Q: What surface does this minibinder cover on its target, organic hydroperoxide resistance protein from Nocardioides?

Target: MTNTPDEIQYTARVQIVGGRQGGRAVSEDGVMDVQLTAPKETGGPGTGTNPEQLFAMGYGACFQSALTAVAKKAGVDASESTVEVAVGFGPHDKSFALTVELTGRIPGVDAEQAQELMEAAHEICPYSKATRGNVPVTLRGVVATEASETP

Starting binder: QSAAERFLDVVRPFFDDPDDLSFLRMMHEMVQANSAYAKAEALAGVEDPDERERIVREVDDREREALRRSFAAYAREFGVSPDRARAYFDRRYQ

Co-folded model of the target and the binder:
């Protein structure tokens, strides 16, 4: 059994041409228009985005919205939170597979509460529901400090 | 001898299964294609011969490192530590 919505409220449509190597991804509404290139780690120019970055951006954005919702129910303001996403890509069984690590920082909560909120968000986030039981997803709630960890 | 044959000669002692060698050949071909695209992109509009040569060397260095990384990642499935795999690659691959 799969997680199927009761009704579809929104469908995003995107056209891809050229794949990972010199391709282009354009959304039907024109809001997204990006070049795809291989990252330097696999010999590419690293000048465009790649499927792993796109997956990380989608998951992170969705997850942060879920985090904000569960935090609000717990009386926590997560409007200044950050969610960092690491999507790993590598060989598996003569093919490729992914991993995901989500790190959440919420000003005003300690690491234990941050972890609890991350776990609660993971229960309701559609990307978490899509990956559960297949893709290894690691959740890390950490102490928010004054210093930014993002480049 | 082609670059693919040199790469396969390096990795063959670790892998007897033809399917492993076929996958490694595919990985090599992917890295090689990425490298060719990177050269074309970086050389576009560059006329100075010295700058073109510098770009080619930089891209070739990245290609070698990508192959080195790919071998080490795949060798882990067979119980070879990343450090050992990289040392072996460095000795055997130009």
């Amino acid at each position: 059994m799969t997680n199927t919505p009761d009704e579809i409220q929104y469908t995003a449509r995107v056209q891809i041409v050229g794949g990972r190597q010199g391709g282009r991804a354009v959304s039907e509404d024109g809001v997204m228009d990006v070049q795809l290139t291989a990252p330097k780690e696999t010999g590419g120019p690293g000048t465009g985005t790649n499927p792993e970055q796109l997956f990380a951006m989608g998951y992170g954005a969705c997850f942060q919205s879920a985090l904000t919702a569960v935090a609000k129910k717990a009386g926590v303001d997560a409007s200044e939170s950050t969610v960092e996403v690491a999507v790993g890509f590598g060989p598996h069984d003569k093919s490729f597979a992914l991993t995901v690590e989500l790190t959440g920082r919420i000003p005003g909560v300690d690491a234990e509460q941050a972890q609890e909120l991350m776990e609660a968000a993971h229960e309701i986030c559609p990307y978490s529901k899509a990956t559960r039981g297949n893709v290894p997803v690691t959740l890390r709630g950490v102490v928010a400090t004054e210093a930014s960890e993002t480049p | 001898q082609s670059a693919a044959e040199r790469f396969l000669d390096v990795v063959r002692p670790f892998f007897d299964d033809p399917d492993d060698l076929s996958f490694l050949r595919m990985m090599h071909e992917m890295v090689q294609a990425n490298s060719a695209y990177a050269k074309a992109e970086a050389l576009a509009g560059v006329e100075d011969p010295d700058e073109r040569e510098r770009i080619v060397r930089e891209v070739d260095d990245r290609e070698r490192e990508a192959l080195r990384r790919s071998f080490a990642a795949y060798a882990r499935e067979f119980g070879v530590s990343p450090d050992r795999a990289r040392a072996y690659f460095d000795r055997r691959y130009q």

A: It covers a glycine-rich loop with its surroundings, including target T37 to T47, and a strand-and-loop patch from target P91 to F96. Binder helix 2 spans both, with helix 3 alongside. All structures and binding outcomes here are computed rather than measured.

Q: With the starting design as the reference, do N34R, Y37F and R69F increase binding, decrease it or leave it unchanged?

A: Predicted binding decreases sharply. Binder N34 hydrogen-bonds to target T42, binder Y37 rests against target Q21, G22, T37 and P45, and binder R69 bonds to the backbone of target E41. The variant cannot be placed reliably, so the damaging mutation is unclear.

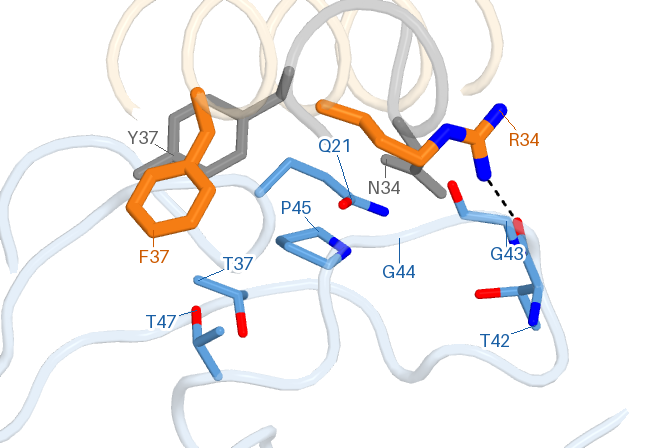
N34R and Y37F near target Q21, T42 and P45, with old side chains gray, new ones orange and target residues blue. Throughout, dashed lines are the polar contacts of just the one model drawn; the text follows the consensus of the predictions, so the two can differ.

Q: What are D20F, R62E and R69M likely to do?

A: Likely diminish binding greatly. Binder D20 forms a salt bridge with target K94, which phenylalanine cannot do. Reversing the charge at binder position 62 might suit the nearby target K40, but no dependable pose emerges to show it.

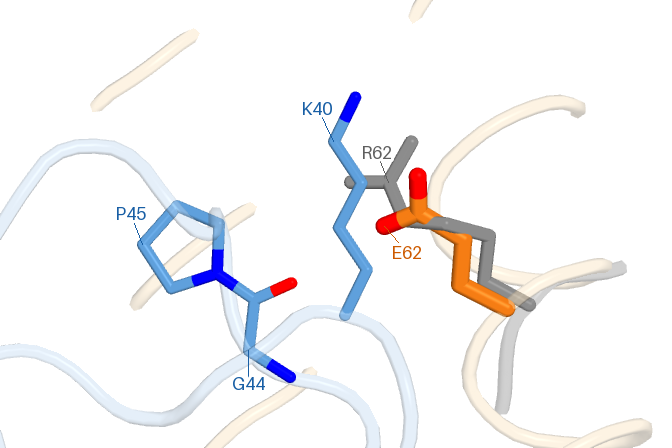
R62E overlaid on the earlier design's pose, near target K40, G44 and P45.

Q: Is the D20Y, F23W, S35R variant better, worse or a tie?

A: Far worse, by prediction, with its placement uncertain. It removes the same aspartate, enlarges the ring lying against target P91 and K94 to F96, and adds bulk where the binder's backbone bonds to target G43. Any of these could contribute.

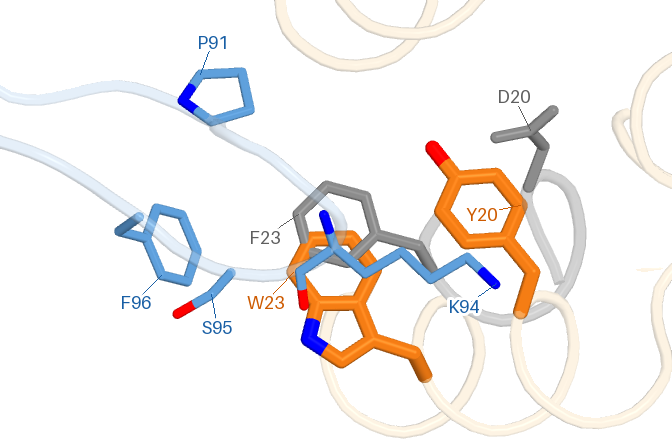
F23W and D20Y near target P91, K94, S95 and F96.

Q: Imagine only R62N differs from the reference. How would affinity compare?

A: Predicted affinity is higher. Binder R62 holds a positive charge against target K40, whereas the shorter, neutral asparagine hydrogen-bonds to that lysine's backbone. Trading repulsion for a polar bond plausibly explains the gain. This becomes the reference.

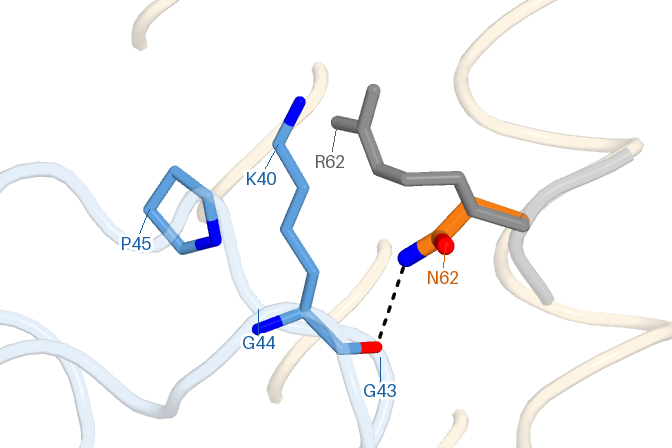
R62N near target K40, G43, G44 and P45.

Q: Does the M26F, V31Q variant hold on more tightly?

A: Seemingly not; its modelled grip loosens. Binder Q31 reaches target T42 better than valine does, but binder F26 only grazes target F96, which methionine packs against. A rigid ring may fit that spot less well.

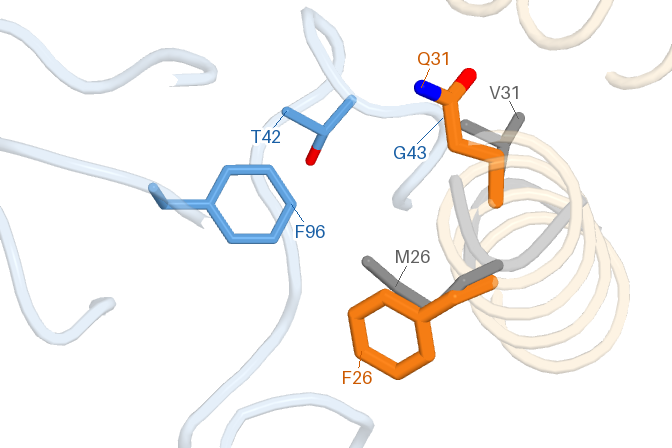
V31Q and M26F near target T42, G43 and F96.

Q: How would you classify the effect of N62L with E77N?

A: A large predicted decrease. Leucine cannot keep the side-chain hydrogen bond to target K40, and shortening binder E77 loses its bond to the backbone of target D93. Helix 3 apparently gives up two polar anchors.

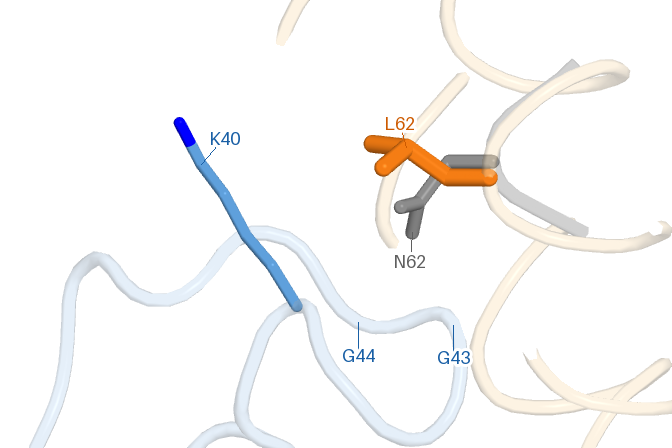
N62L near target K40, G43 and G44.

Q: What are H28F and R69L likely to do to binding?

A: Likely enhance it, and both join the reference. Binder position 28 has no lasting target contact either way, and binder L69 lies against target E41 as the arginine does. The contacts do not explain the gain.

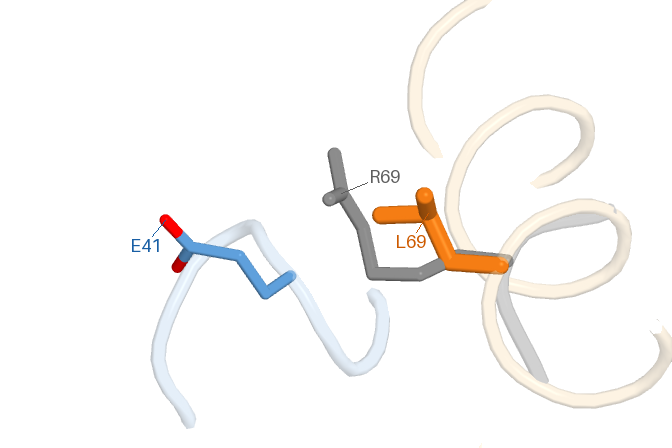
R69L beside target E41.

Q: Would you tag A33V as better, worse or a tie?

A: A predicted tie, so it is not kept. Valine packs against target Q21, which alanine merely brushes. However, binder Y37 loses its contact with that glutamine, and binder N34 trades one hydrogen bond to it for another. The changes may cancel.

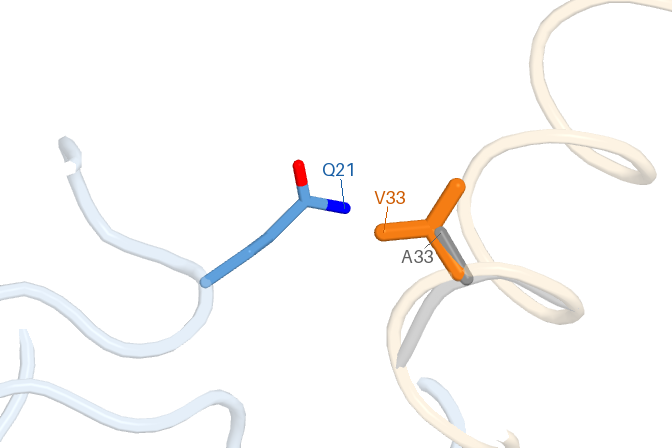
A33V beside target Q21.

Q: Suppose the reference takes M26V and S35W. How would affinity compare?

A: It is predicted to be much lower, with no trustworthy pose. Valine may fall short of target F96, while tryptophan may crowd the close backbone hydrogen bond between binder S35 and target G43.

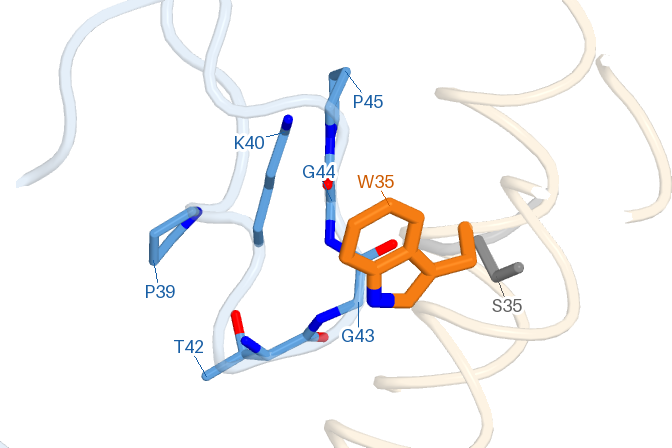
S35W overlaid on the earlier design's pose, near target T42, G43 and G44.

Q: Do D19S, A33Y and A66D give a tighter hold?

A: Seemingly not; the predicted hold is far looser. Binder D19 rests on target K94, and the two small alanines sit by target Q21 and T42, respectively. Added bulk or charge may not fit there, though the variant's placement is too uncertain to tell.

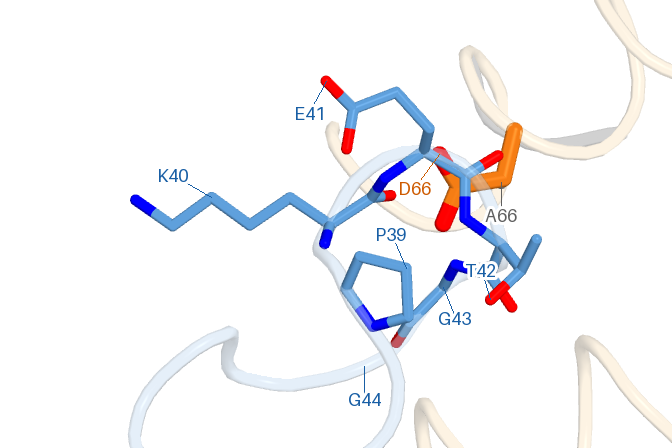
A66D overlaid on the earlier design's pose, near target K40, E41 and T42.

Q: Does F23Y alone increase binding, decrease it or leave it unchanged?

A: It decreases predicted binding. The ring still meets target K94, S95 and F96 but loses target P91. Tyrosine adds only a hydroxyl, suggesting that this site prefers a nonpolar ring tip.

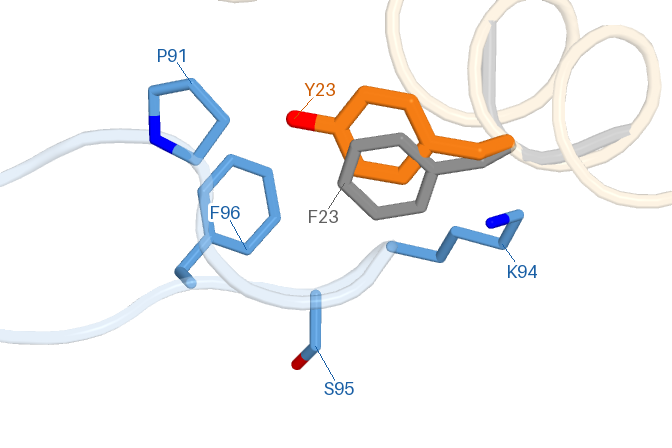
F23Y near target P91, K94, S95 and F96.

Q: What is the likely effect of S70A, Y74L and R92Y?

A: Likely enhanced binding, making this the reference. Binder L74 keeps the contact with target P91, while binder positions 70 and 92 have no persistent target contact. Elsewhere, binder D17 gains a salt bridge to target K94, binder M27 reaches target P91, and binder E77 bonds to the backbone of target H92. The helices may settle better on this patch, though no single mutation can be credited.

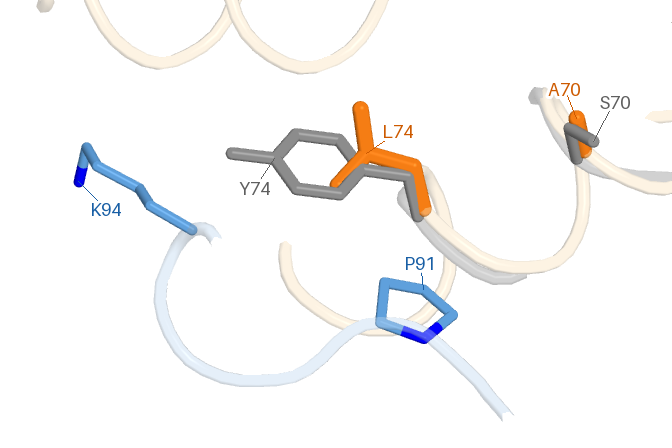
Y74L and S70A near target P91 and K94.

Q: Better, worse or a tie for D20Y with F23Y?

A: Far worse in the prediction. Binder Y20 loses the salt bridge to target K94, and binder Y23 retains only that lysine as a partner. Binder D19 forms a replacement bridge, but helix 3 sheds contacts with target K40, E41 and H92, suggesting that the disturbance spreads.

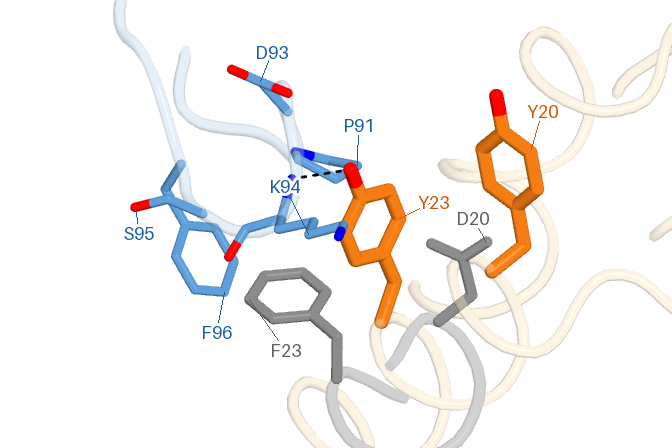
F23Y and D20Y near target P91, K94 and F96.

Q: Picture the reference with F23I, S35Q and E77I. Where would its affinity stand?

A: Much lower, as modelled, and without a reliable pose. The isoleucines remove a broad aromatic face and the side chain that bonds to the backbone of target H92 and D93. Glutamine adds length beside target G43. Their effects cannot be separated.

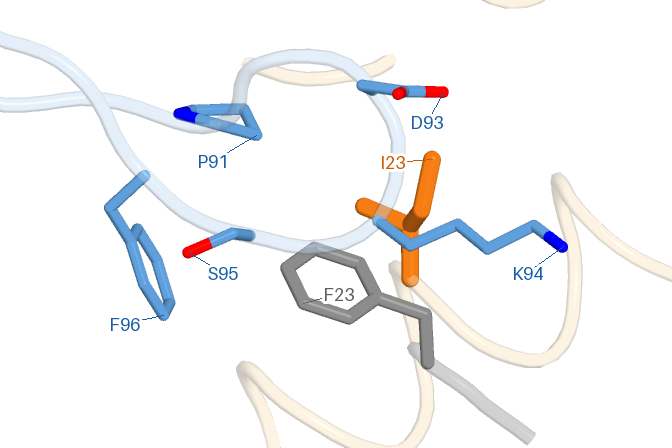
F23I near target P91, K94, S95 and F96.

Q: Does the M26L, E41R variant grip more tightly?

A: Seemingly not; the computed grip weakens. Binder L26 loses target F96. Binder E41 packs against target P45 and T47 and hydrogen-bonds to the threonine, whereas arginine finds no stable partner. Contacts with target T37 and H92 also go, so several losses may add up.

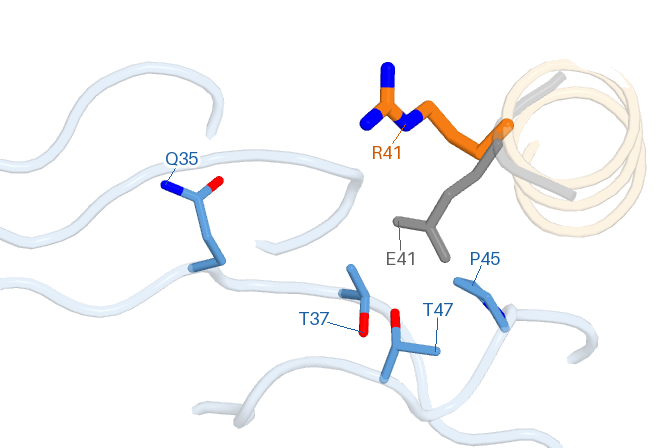
Binder E41R near target T37, P45 and T47.

Q: How would you classify N34E on its own?

A: Predicted binding decreases greatly, and no clear pose remains. Binder N34 nestles among target Q21, A38 and G43 and bonds to the backbone of target T42. Glutamate is longer, charged and lacks the amide's hydrogen-bond donor, any of which could spoil that fit.

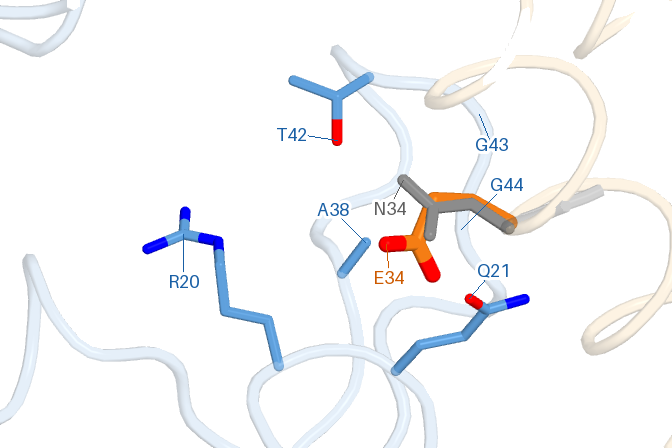
N34E near target Q21, A38, T42 and G43.

Q: What are E41T, N62H and E77A in the binder likely to do?

A: Likely diminish binding severely. Threonine loses target P45 and T47, histidine only skims target K40, and alanine cannot bond to target H92 or D93. Losing hydrogen bonds at such separate sites probably undermines the interface.

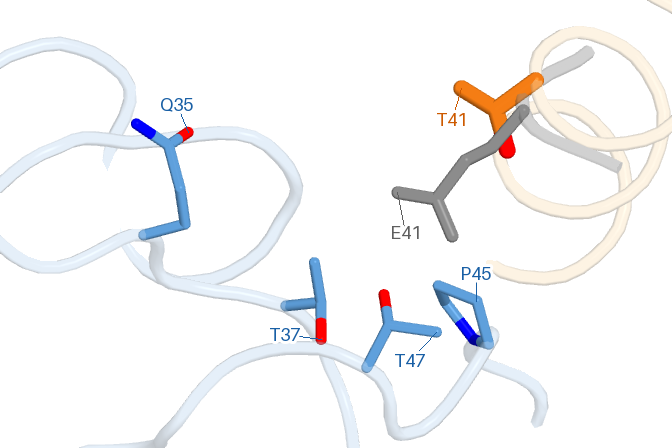
Binder E41T near target T37, P45 and T47.

Q: Which tag fits Y37E with A73L: better, worse or tie?

A: Worse, by a wide predicted margin. Binder E37 keeps target P45 and bonds to the backbone of target G22, but loses target T37. Binder L73 loses target P91 despite being larger. Contacts with target K94, E41 and H92 also drop away, and new hydrogen bonds from binder N34 apparently cannot compensate.

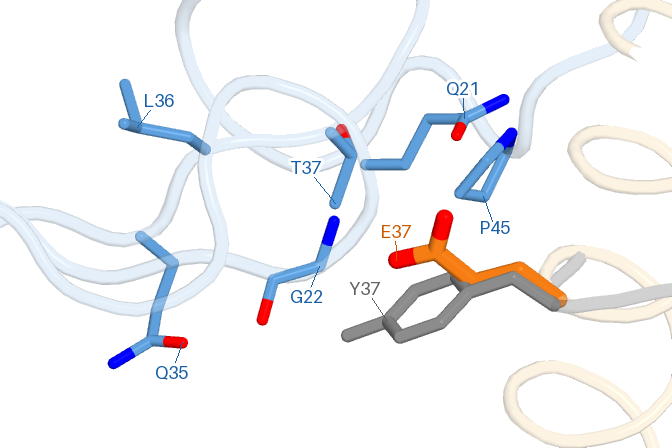
Y37E near target G22, T37 and P45.

Q: Which design is best overall?

A: The one carrying H28F, R62N, R69L, S70A, Y74L and R92Y. It is predicted to bind far better than the start, with a confidently modelled interface.

Its sequence: QSAAERFLDVVRPFFDDPDDLSFLRMMFEMVQANSAYAKAEALAGVEDPDERERIVREVDDNEREALRLAFAALAREFGVSPDRARAYFDRYYQ

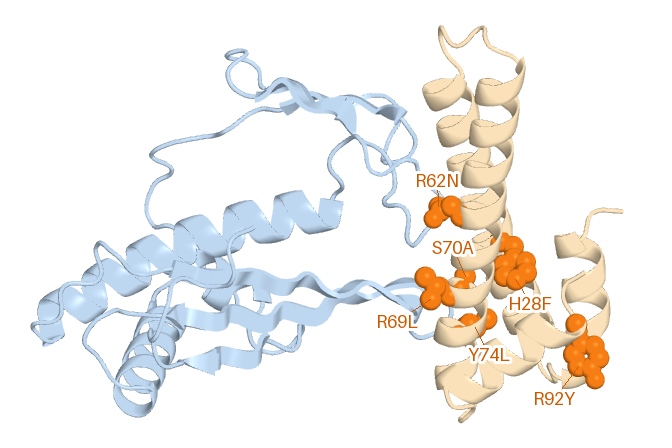
The final complex, with the target pale blue, the binder pale orange and side chains that differ from the start as orange spheres.

Q: What does this target want from a binder?

A: On the patch from target P91 to F96, the predictions favor a nonpolar center: binder F23, supported by M26, M27, M30, A73 and L74. Acidic side chains line its edge, with binder D17 and D20 pairing with target K94 and binder E77 bonding to the nearby backbone.

Along the glycine-rich loop, they favor close packing and hydrogen bonds: a neutral amide at binder N34, small side chains at binder S35 and A66, a ring at binder Y37, and binder E41 reaching target T47. Beside target K40, asparagine at binder position 62 does better than arginine.

Single mutations support binder F23, N34 and N62 most directly; the rest is inferred from contacts and combined mutations. The predictions argue against a hydroxyl on binder F23, glutamate at binder position 34 and, more tentatively, positive charge beside target K40, bulk against the loop or removal of the acidic anchors.